The target is a cupin type-2 domain-containing protein from Corynebacterium.

Target sequence: MSFHDVIAAAPAPVDGDGPAVQRLQTADGVNLIAMRFRAGQSLPDHRAAHPILVQCMEGRVRFSVGDRTETLTPGRVAHLPSMVPHRVDADEDSVFLLSMLT

Starting antibody Fv, numbered sequentially along each chain: VH: QVQLQESGPGLVKPSETLSLTCTVSGGSIINTMISWIRQPPGKGLEWIGYIDWILDTSYNPSLKSRVTISVDTSKKQFSLKLSSVTAADTAVYYCARDYLGSIRNDDFIWGQGTMVTVSS VL: QSALTQPASVSGSPGQSITISCTGTSSDVGKLKYPSWYQQHPGKAPKFMIYDDNKRPSGVSNRFSGSKSGNTASLTISGLQAEDEADYYCSSFNKDYLIAFGGGTKLTVL

Computed backbone of the complex, before any changes:
């Protein structure tokens, strides 16, 4: 069993175009990654080999797949199949949780 | 246009640590996977390990006890450290940007390589 | 020894087609996942030729094609030319994010 306080465990913000990234867990069936965005930072279009769940734990980010964009705030979860391109754009200072389903 | 350049000492003494950097220019390192690969003279390619944009690493099991790959995001530099080297570690060392992070065809690029000789 | 098996050498005449094979083992390391192919001329860095089984990066001739069947990936070069004389390597991921290269195949154009 593992327990994570994602907001507390998220790394300090960094300068530049993209977020600070901290791996919280590599475990049986899931990798957990916390990201801290300053408002205006982004992850440009990319893809992952595994399916993912994404959640905004604090703040507000836009999650885009093709022409579709969804706003993620606390209480919303997005699922994306493997190899589907996507991007993330932070509208506010945010804490974002990536769950990589391995 | 993204470019990769390896740098580091060309000569390393046995039992010491081989330390190389891969500097990325012409683009962001966000959403990238960088592999380190080596090639002994006259021999084939051997994968050493990678680091991806979410700071996940994976290492060749035959080297895992001696290898560390890391990144300095502010300098756009990836580092390879290989400890306790012997003459068997003499090779050309490459860094390469892999296709799993990027969706652009022209992001699949190798550095020019740097020769490292292990000799007393 | 490499977990991916390639023939040590192949040869062909200009204009012919040749195929280079890359076979993984049934073990975790040798299973083919997202096979890629690389061309290396003497003294040069390797160049991506095929990724994701059968896709070509921008600038790679359509004479190069990739395929996979079961645990074997294949690189086919049609219309063989003198400049195709090089070493060719396959690589693959497995489910544990381990990457392996094949031992390489020297292509000679006669």
């Amino acid at each position: 069993m593992s327990f994570h306080d994602v907001i507390a465990a998220a790394p300090a913000p960094v300068d530049g175009d993209g977020p600070a990234v901290q791996r919280l867990q590599t475990a049986d069936g899931v990798n957990l990654i916390a990201m801290r965005f300053r408002a205006g930072q982004s992850l440009p279009d990319h893809r992952a080999a595994h399916p993912i769940l994404v959640q905004c734990m604090e703040g507000r980010v836009r999650f885009s797949v093709g022409d579709r964009t969804e706003t993620l705030t606390p209480g919303r979860v997005a699922h994306l199949p493997s190899m589907v391109p996507h991007r993330v754009d932070a509208d506010e200072d945010s804490v974002f949780l990536l769950s990589m389903l391995t | 246009q993204v470019q990769l350049q390896e740098s580091g000492p060309g000569l390393v003494k046995p039992s010491e640590t081989l330390s190389l950097t891969c500097t990325v220019s012409g683009g962001s390192i966000i959403n990238t996977m960088i592999s380190w690969i080596r090639q002994p003279p006259g021999k084939g390619l051997e994968w050493i390990g990678y680091i991806d944009w979410i700071l996940d690493t994976s290492y060749n099991p035959s080297l895992k006890s001696r290898v560390t790959i890391s990144v300095d995001t502010s300098k756009k530099q990836f580092s390879l450290k290989l400890s306790s080297v012997t003459a068997a570690d003499t090779a050309v060392y490459y860094c390469a940007r892999d296709y799993l992070g990027s969706i652009r065809n022209d992001d699949f690029i190798w550095g020019q390589g740097t020769m490292v000789t292990v000799s007393s | 020894q490499s977990a991916l098996t390639q023939p040590a050498s192949v040869s062909g005449s200009p204009g012919q087609s040749i195929t280079i094979s890359c076979t993984g083992t049934s073990s975790d390391v040798g299973k083919l996942k997202y096979p890629s192919w690389y061309q290396q001329h003497p003294g040069k860095a390797p160049k991506f030729m095929i990724y994701d089984d059968n896709k070509r990066p921008s600038g790679v001739s359509n004479r190069f094609s990739g395929s996979k069947s079961g645990n074997t990936a294949s690189l086919t070069i049609s219309g063989l030319q003198a400049e195709d004389e090089a070493d060719y390597y396959c690589s693959s991921f497995n489910k544990d994010y381990l990457i392996a290269f094949g031992g390489g195949t020297k292509l000679t154009v006669l």

Everything said here about structures and binding comes from computational prediction, not from measurement.

## Variant 1: heavy-chain 57

Q: What does heavy-chain Thr57→Lys do to the starting design?

A: It is expected to make little difference. Neither residue keeps a steady contact with the target from this CDR-H2 position, so the added charge appears to have no partner. The starting design remains the current lead.

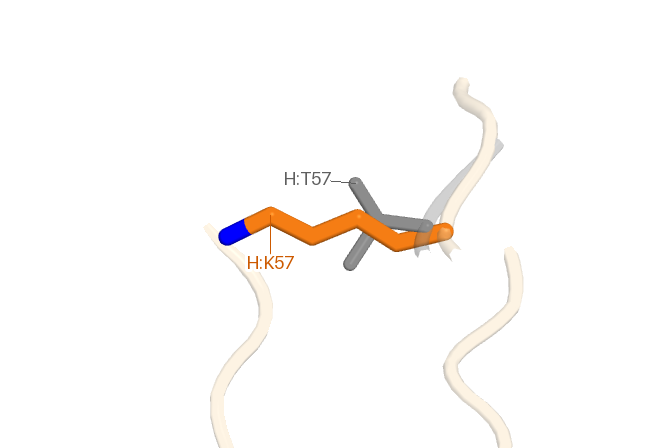
Heavy-chain Thr57→Lys, with the old binder overlaid on the new pose, the old side chain gray and the new one orange; target residues, blue in these close-ups, are too distant to appear. These views use one predicted model apiece and draw its polar contacts as dashes; the text counts only contacts that most of the models share.

## Variant 2: light-chain 97

Q: How does light-chain Tyr97→Ser fare?

A: Predicted binding is about the same, and the mutation is not kept. In CDR-L3, the tyrosine rests against target His50, whereas serine hydrogen-bonds to the backbone of target Ala49. One interaction may simply offset the other.

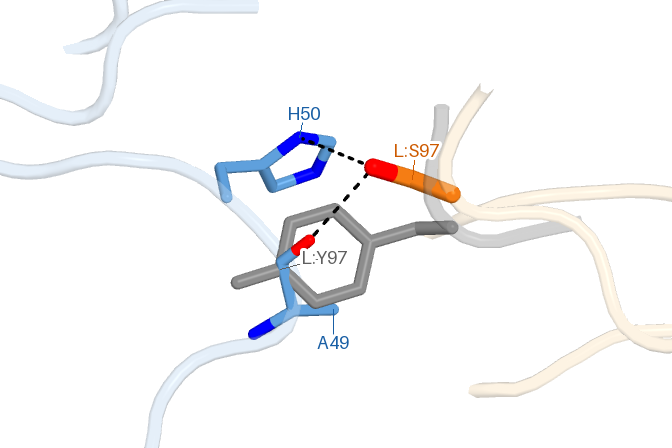
Light-chain Tyr97→Ser beside target Ala49 and His50, with the old binder overlaid on the new pose.

## Variant 3: heavy-chain 101

Q: What comes of heavy-chain Gly101→Thr?

A: This mutation is predicted to boost binding and enters the current lead. The CDR-H3 glycine only grazes target His46 and Arg47. Threonine packs against Arg47 and forms a backbone-to-backbone hydrogen bond with it, while the backbone of heavy-chain Leu100 also gains a bond to Arg47. Threonine is less flexible than glycine, so it may hold the loop in a shape suited to these bonds.

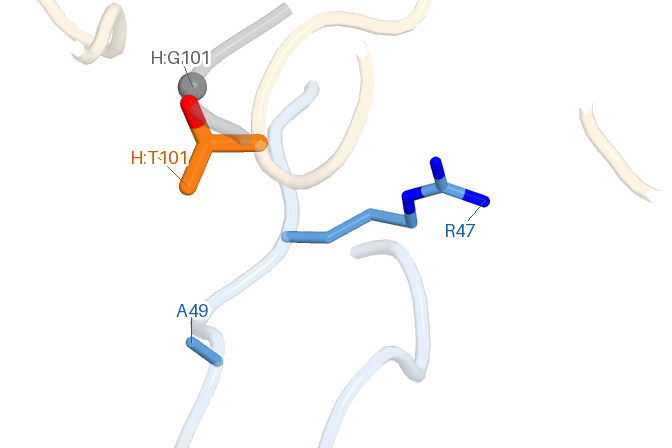
Heavy-chain Gly101→Thr with target Arg47 and Ala49.

## Variant 4: heavy-chain 100

Q: What is the effect of heavy-chain Leu100→Phe?

A: The change is computed to be roughly neutral, so leucine stays. Both residues lie against target Met83 and hydrogen-bond to target Arg47 through their backbone. Either hydrophobic side chain seems adequate beside the methionine.

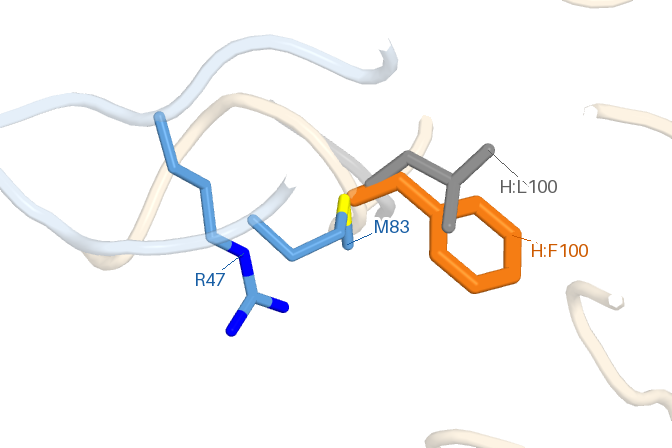
Heavy-chain Leu100→Phe with target Arg47 and Met83.

## Variant 5: light-chain 93

Q: How about light-chain Phe93→Asp?

A: It is expected to hurt and is dropped. The CDR-L3 phenylalanine covers target Ala49, but aspartate merely brushes target Met83. Light-chain Tyr97 also loses its contact with target Pro51. A short, charged side chain is probably a poor match for this nonpolar patch.

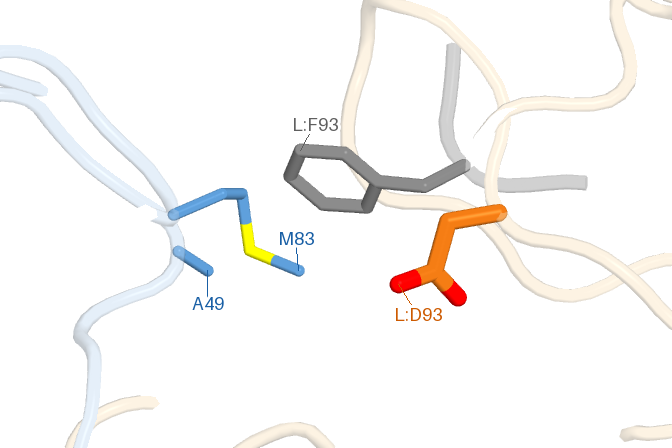
Light-chain Phe93→Asp with target Ala49 and Met83.

## Variant 6: CDR-H2, CDR-H3 and CDR-L3

Q: What happens with heavy-chain Ile54→Thr + Leu55→Gly + Ile103→Leu + light-chain Phe93→Trp?

A: The variant is expected to be a stronger binder and becomes the current lead. Where heavy-chain Ile103 meets target Asp45 and Arg47, leucine also reaches target His46 and Pro85. Light-chain Trp93 preserves the aromatic contact with target Ala49.

The smaller CDR-H2 residues give up some contact. Heavy-chain Thr54 retains the packing with target Ile33 and the backbone bond to target Arg23 but leaves target Val21. Heavy-chain Gly55 loses leucine's packing and backbone bond to Arg23. Elsewhere, heavy-chain Trp53 gains target Met35, and light-chain Tyr34 gains target Arg47. The broader packing may outweigh the losses, though no single mutation can be credited.

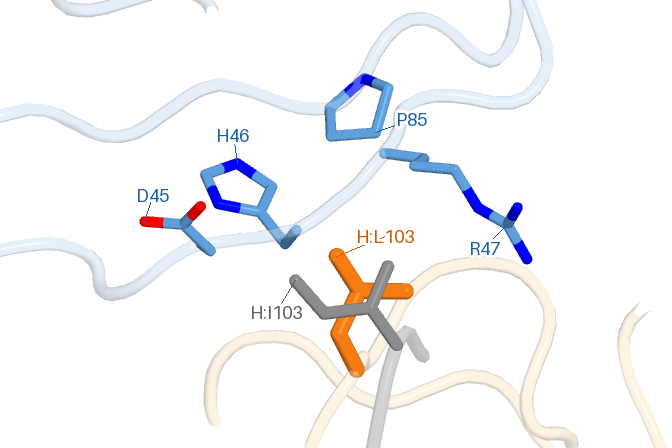
Heavy-chain Ile103→Leu with target Asp45, His46, Arg47 and Pro85.

## Variant 7: CDR-H1, CDR-H3 and CDR-L3

Q: What follows from heavy-chain Ile30→Leu + Asn31→Phe + Leu103→Phe + light-chain Tyr97→Phe?

A: The combination is computed to be unfavorable and is set aside. Heavy-chain position 30 loses its faint contact with target Pro19 and Leu43. Heavy-chain Phe31 trades asparagine's hydrogen bond to the target Pro44 backbone and its His46 contact for packing on Leu43 and Pro44. Heavy-chain Phe103 keeps target Arg47 and Pro85 but loses Asp45 and His46. Light-chain Phe97 adds target Pro51 to Ala49 and His50. Poorer coverage around His46 could be responsible, but the effects cannot be separated.

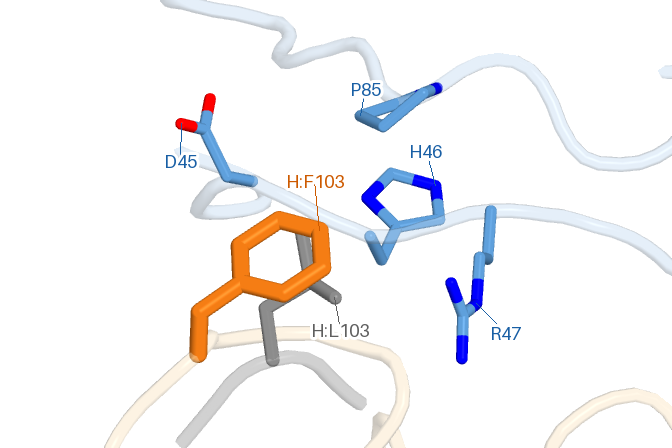
Heavy-chain Leu103→Phe with target Asp45, His46, Arg47 and Pro85.

## Variant 8: heavy-chain 56 and 103, light-chain 52 and 97

Q: Where does heavy-chain Asp56→Gly + Leu103→Phe + light-chain Asp52→Ser + Tyr97→Phe lead?

A: It is predicted to diminish binding sharply and is discarded. The variant cannot be placed reliably on the target, so its contacts are unknown. In the current lead, heavy-chain Asp56 hydrogen-bonds to target Asn31 and His50 and lies against Met100, while light-chain Asp52, in CDR-L2, forms a salt bridge with target Arg47. Both phenylalanine mutations also occur in variant 7, where the setback is milder, so removing the aspartates is a plausible cause.

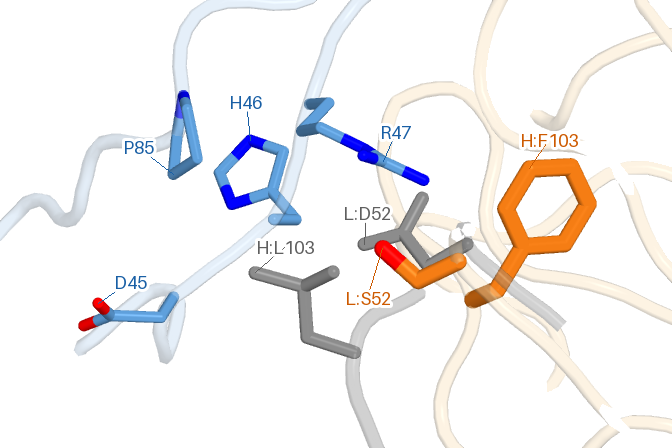
Heavy-chain Leu103→Phe + light-chain Asp52→Ser, overlaid on the earlier design's pose, with target Asp45, His46, Arg47 and Pro85.

## Variant 9: heavy-chain 54 and light-chain 52

Q: How does heavy-chain Thr54→Ser + light-chain Asp52→Glu compare?

A: A weaker binder is expected, and neither mutation is kept. Serine still touches target Ile33 but lacks threonine's backbone bond to target Arg23. Glutamate preserves the salt bridge with target Arg47 and adds packing there, and heavy-chain Ile30 picks up target Val21. The missing bond or glutamate's extra flexibility might be the cost.

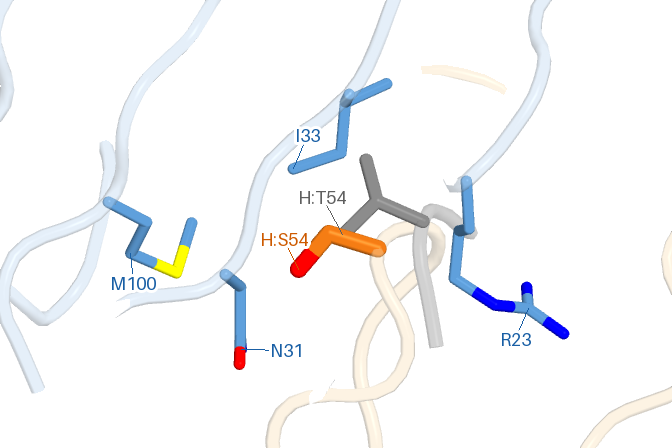
Heavy-chain Thr54→Ser with target Arg23, Asn31, Ile33 and Met100.

## Variant 10: heavy-chain 103 and light-chain 97

Q: What does heavy-chain Leu103→Trp + light-chain Tyr97→Asp bring?

A: The pair is expected to hurt, leaving the current lead unchanged. Tryptophan meets the same target residues as leucine: Asp45, His46, Arg47 and Pro85. Aspartate stays against target His50 and hydrogen-bonds to it, but loses Ala49. These contacts do not clearly explain the result. Since serine is tolerated at light-chain 97, the new charge or the tryptophan's bulk may matter more than the lost tyrosine ring.

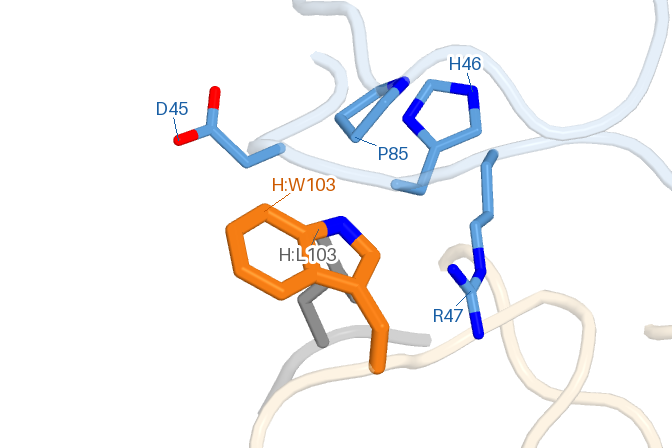
Heavy-chain Leu103→Trp with target Asp45, His46, Arg47 and Pro85.

## Variant 11: heavy-chain 30

Q: What is the outcome of heavy-chain Ile30→Trp?

A: This mutation is computed to be unfavorable, so isoleucine stays. In CDR-H1, isoleucine skims target Pro19 and Leu43, and tryptophan only skims Pro19 and Val21. The larger side chain finds no firm packing, but such slight contacts leave the decline unexplained.

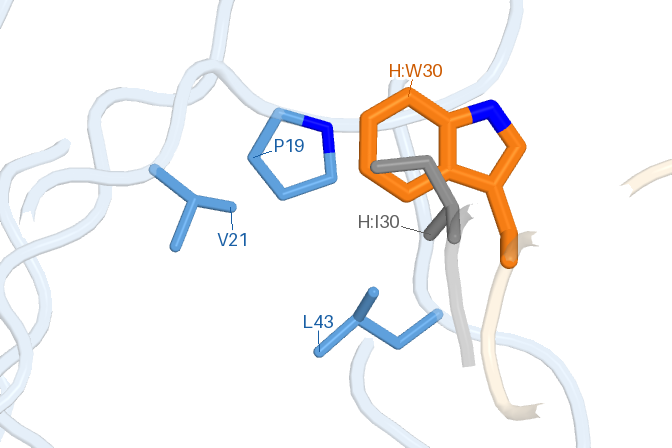
Heavy-chain Ile30→Trp with target Pro19, Val21 and Leu43.

## Variant 12: heavy-chain 99 and 100

Q: What results from heavy-chain Tyr99→Met + Leu100→Ile?

A: Together they are expected to help, and both join the current lead. Methionine gives up tyrosine's marginal contact with target Arg47. Isoleucine, like leucine, packs against target Met83 and bonds to Arg47 through its backbone. Heavy-chain Thr101 rearranges its hydrogen bonding to Arg47 and gains target Ala49, while light-chain Tyr34 loses Arg47 and light-chain Tyr97 loses Ala49. The contacts show no obvious net gain, so the benefit may lie in the shape of CDR-H3.

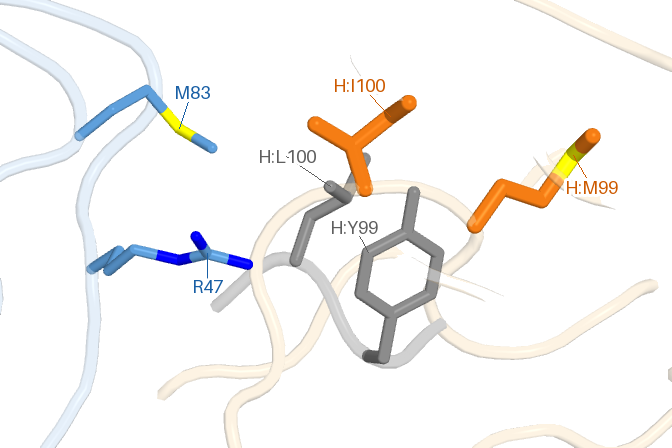
Heavy-chain Tyr99→Met + Leu100→Ile with target Arg47 and Met83.

## Variant 13: heavy-chain 53 and 56

Q: How does heavy-chain Trp53→Gln + Asp56→Ala perform?

A: It is predicted to diminish binding and is not adopted. Tryptophan sits against the hydrophobic target residues Val21 and Met35, whereas polar glutamine finds no stable contact. Alanine loses aspartate's hydrogen bond to target His50 and its firm packing on target Met100. New hydrogen bonds, from heavy-chain Tyr50 to target His50 and from the heavy-chain Thr54 backbone to target Asn31, apparently fail to compensate.

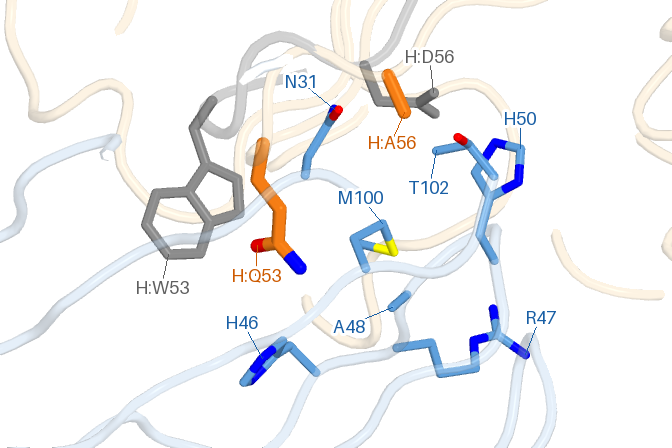
Heavy-chain Trp53→Gln + Asp56→Ala with target Asn31, His46, Arg47, Ala48, His50, Met100 and Thr102.

## Variant 14: heavy-chain 50 and 56

Q: And heavy-chain Tyr50→Arg + Asp56→Ser?

A: This variant is expected to be a much weaker binder and is discarded. Tyrosine only grazes target Ala49, and arginine does little more with Ala49 and His50. Serine hydrogen-bonds to target Asn31 but loses aspartate's hold on target His50 and Met100. Heavy-chain Thr101 loses a backbone bond to target Arg47, though it gains target Met83 and heavy-chain Trp53 gains target Leu43. Removing a negative charge while adding a positive one may suit the His50 region poorly.

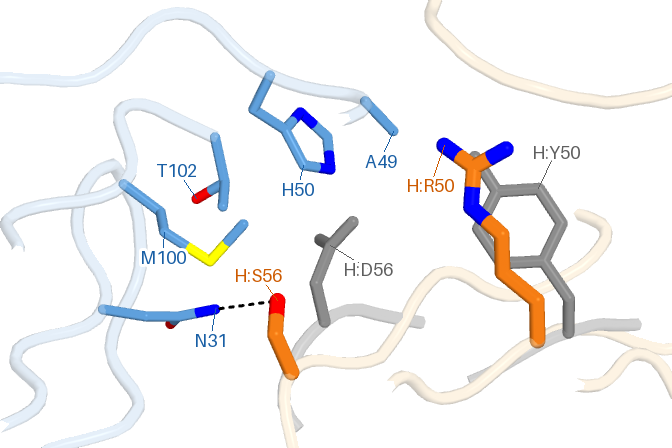
Heavy-chain Tyr50→Arg + Asp56→Ser with target Asn31, Ala49, His50, Met100 and Thr102.

## Variant 15: heavy-chain 53

Q: What does heavy-chain Trp53→Phe do?

A: It is computed to be favorable and is carried forward. Phenylalanine keeps tryptophan's contacts with target Val21 and Met35 and adds Leu43. Nearby, the heavy-chain Gly55 backbone gains a hydrogen bond to target Arg23, and heavy-chain Asp56 gains one to target Asn31. The smaller ring probably fits this hydrophobic patch better, letting CDR-H2 settle against the target.

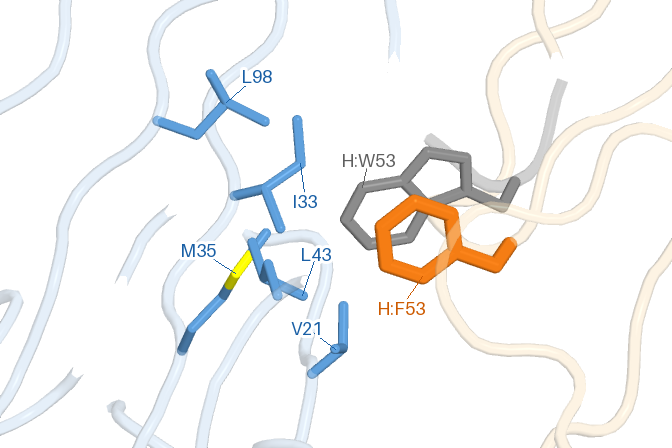
Heavy-chain Trp53→Phe with target Val21, Ile33, Met35, Leu43 and Leu98.

## Variant 16: heavy-chain 31

Q: What comes of heavy-chain Asn31→Ala?

A: The mutation is predicted to boost binding and is kept. Asparagine hydrogen-bonds to target His46 and the Pro44 backbone, while alanine simply packs against both residues. Heavy-chain Thr101 and Ser102 also lose some contact with target Arg47, so the contacts alone do not explain the gain. A small nonpolar residue may fit snugly while avoiding the cost of stripping water from an amide.

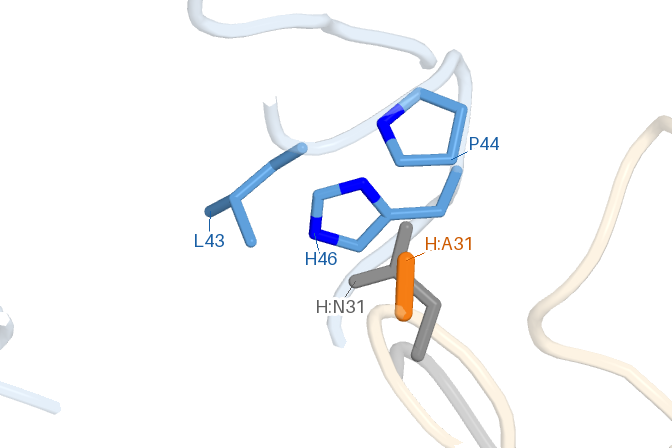
Heavy-chain Asn31→Ala with target Leu43, Pro44 and His46.

## The final design

Variant 16 is the best overall, with a confidently modelled interface, and is expected to be a much stronger binder than the starting design. It carries heavy-chain Asn31→Ala + Trp53→Phe + Ile54→Thr + Leu55→Gly + Tyr99→Met + Leu100→Ile + Gly101→Thr + Ile103→Leu + light-chain Phe93→Trp.

Final sequence: VH: QVQLQESGPGLVKPSETLSLTCTVSGGSIIATMISWIRQPPGKGLEWIGYIDFTGDTSYNPSLKSRVTISVDTSKKQFSLKLSSVTAADTAVYYCARDMITSLRNDDFIWGQGTMVTVSS VL: QSALTQPASVSGSPGQSITISCTGTSSDVGKLKYPSWYQQHPGKAPKFMIYDDNKRPSGVSNRFSGSKSGNTASLTISGLQAEDEADYYCSSWNKDYLIAFGGGTKLTVL

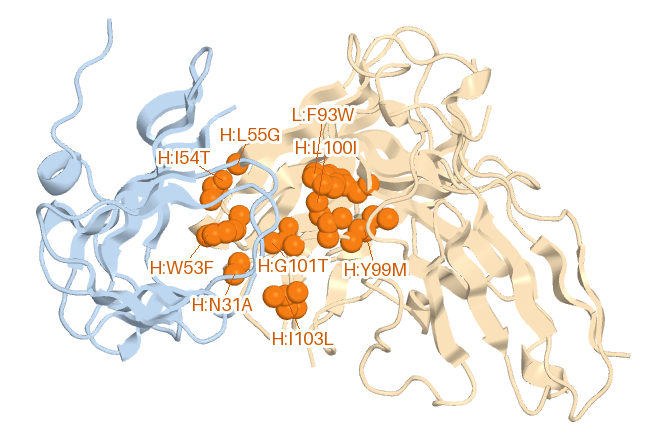
The final complex, with the target pale blue, the binder pale orange and side chains that differ from the start as orange spheres.

## What the target wants

The predictions favor a binder that surrounds the target loop from Pro44 to His50, especially Arg47. That arginine takes a salt bridge from light-chain Asp52, backbone hydrogen bonds from heavy-chain Ile100 and Thr101, and packing from light-chain Tyr34 and heavy-chain Leu103. Threonine is preferred to glycine at heavy-chain 101, and small, nonpolar alanine at heavy-chain 31 suits target Pro44 and His46. An aromatic residue at light-chain 93 covers target Ala49 and Met83.

On the target's strands, the predictions favor phenylalanine at heavy-chain 53 against Val21, Met35 and Leu43. Heavy-chain Thr54 packs on target Ile33, the heavy-chain Gly55 backbone bonds to target Arg23, and heavy-chain Asp56 engages target His50 and Met100.

They disfavor aspartate at light-chain 93 and tryptophan at heavy-chain 30. On less direct evidence, from combined mutations only, they also argue against replacing heavy-chain Asp56 or light-chain Asp52, and against putting arginine at heavy-chain 50, a polar residue at heavy-chain 53 or an aromatic ring at heavy-chain 31 or 103.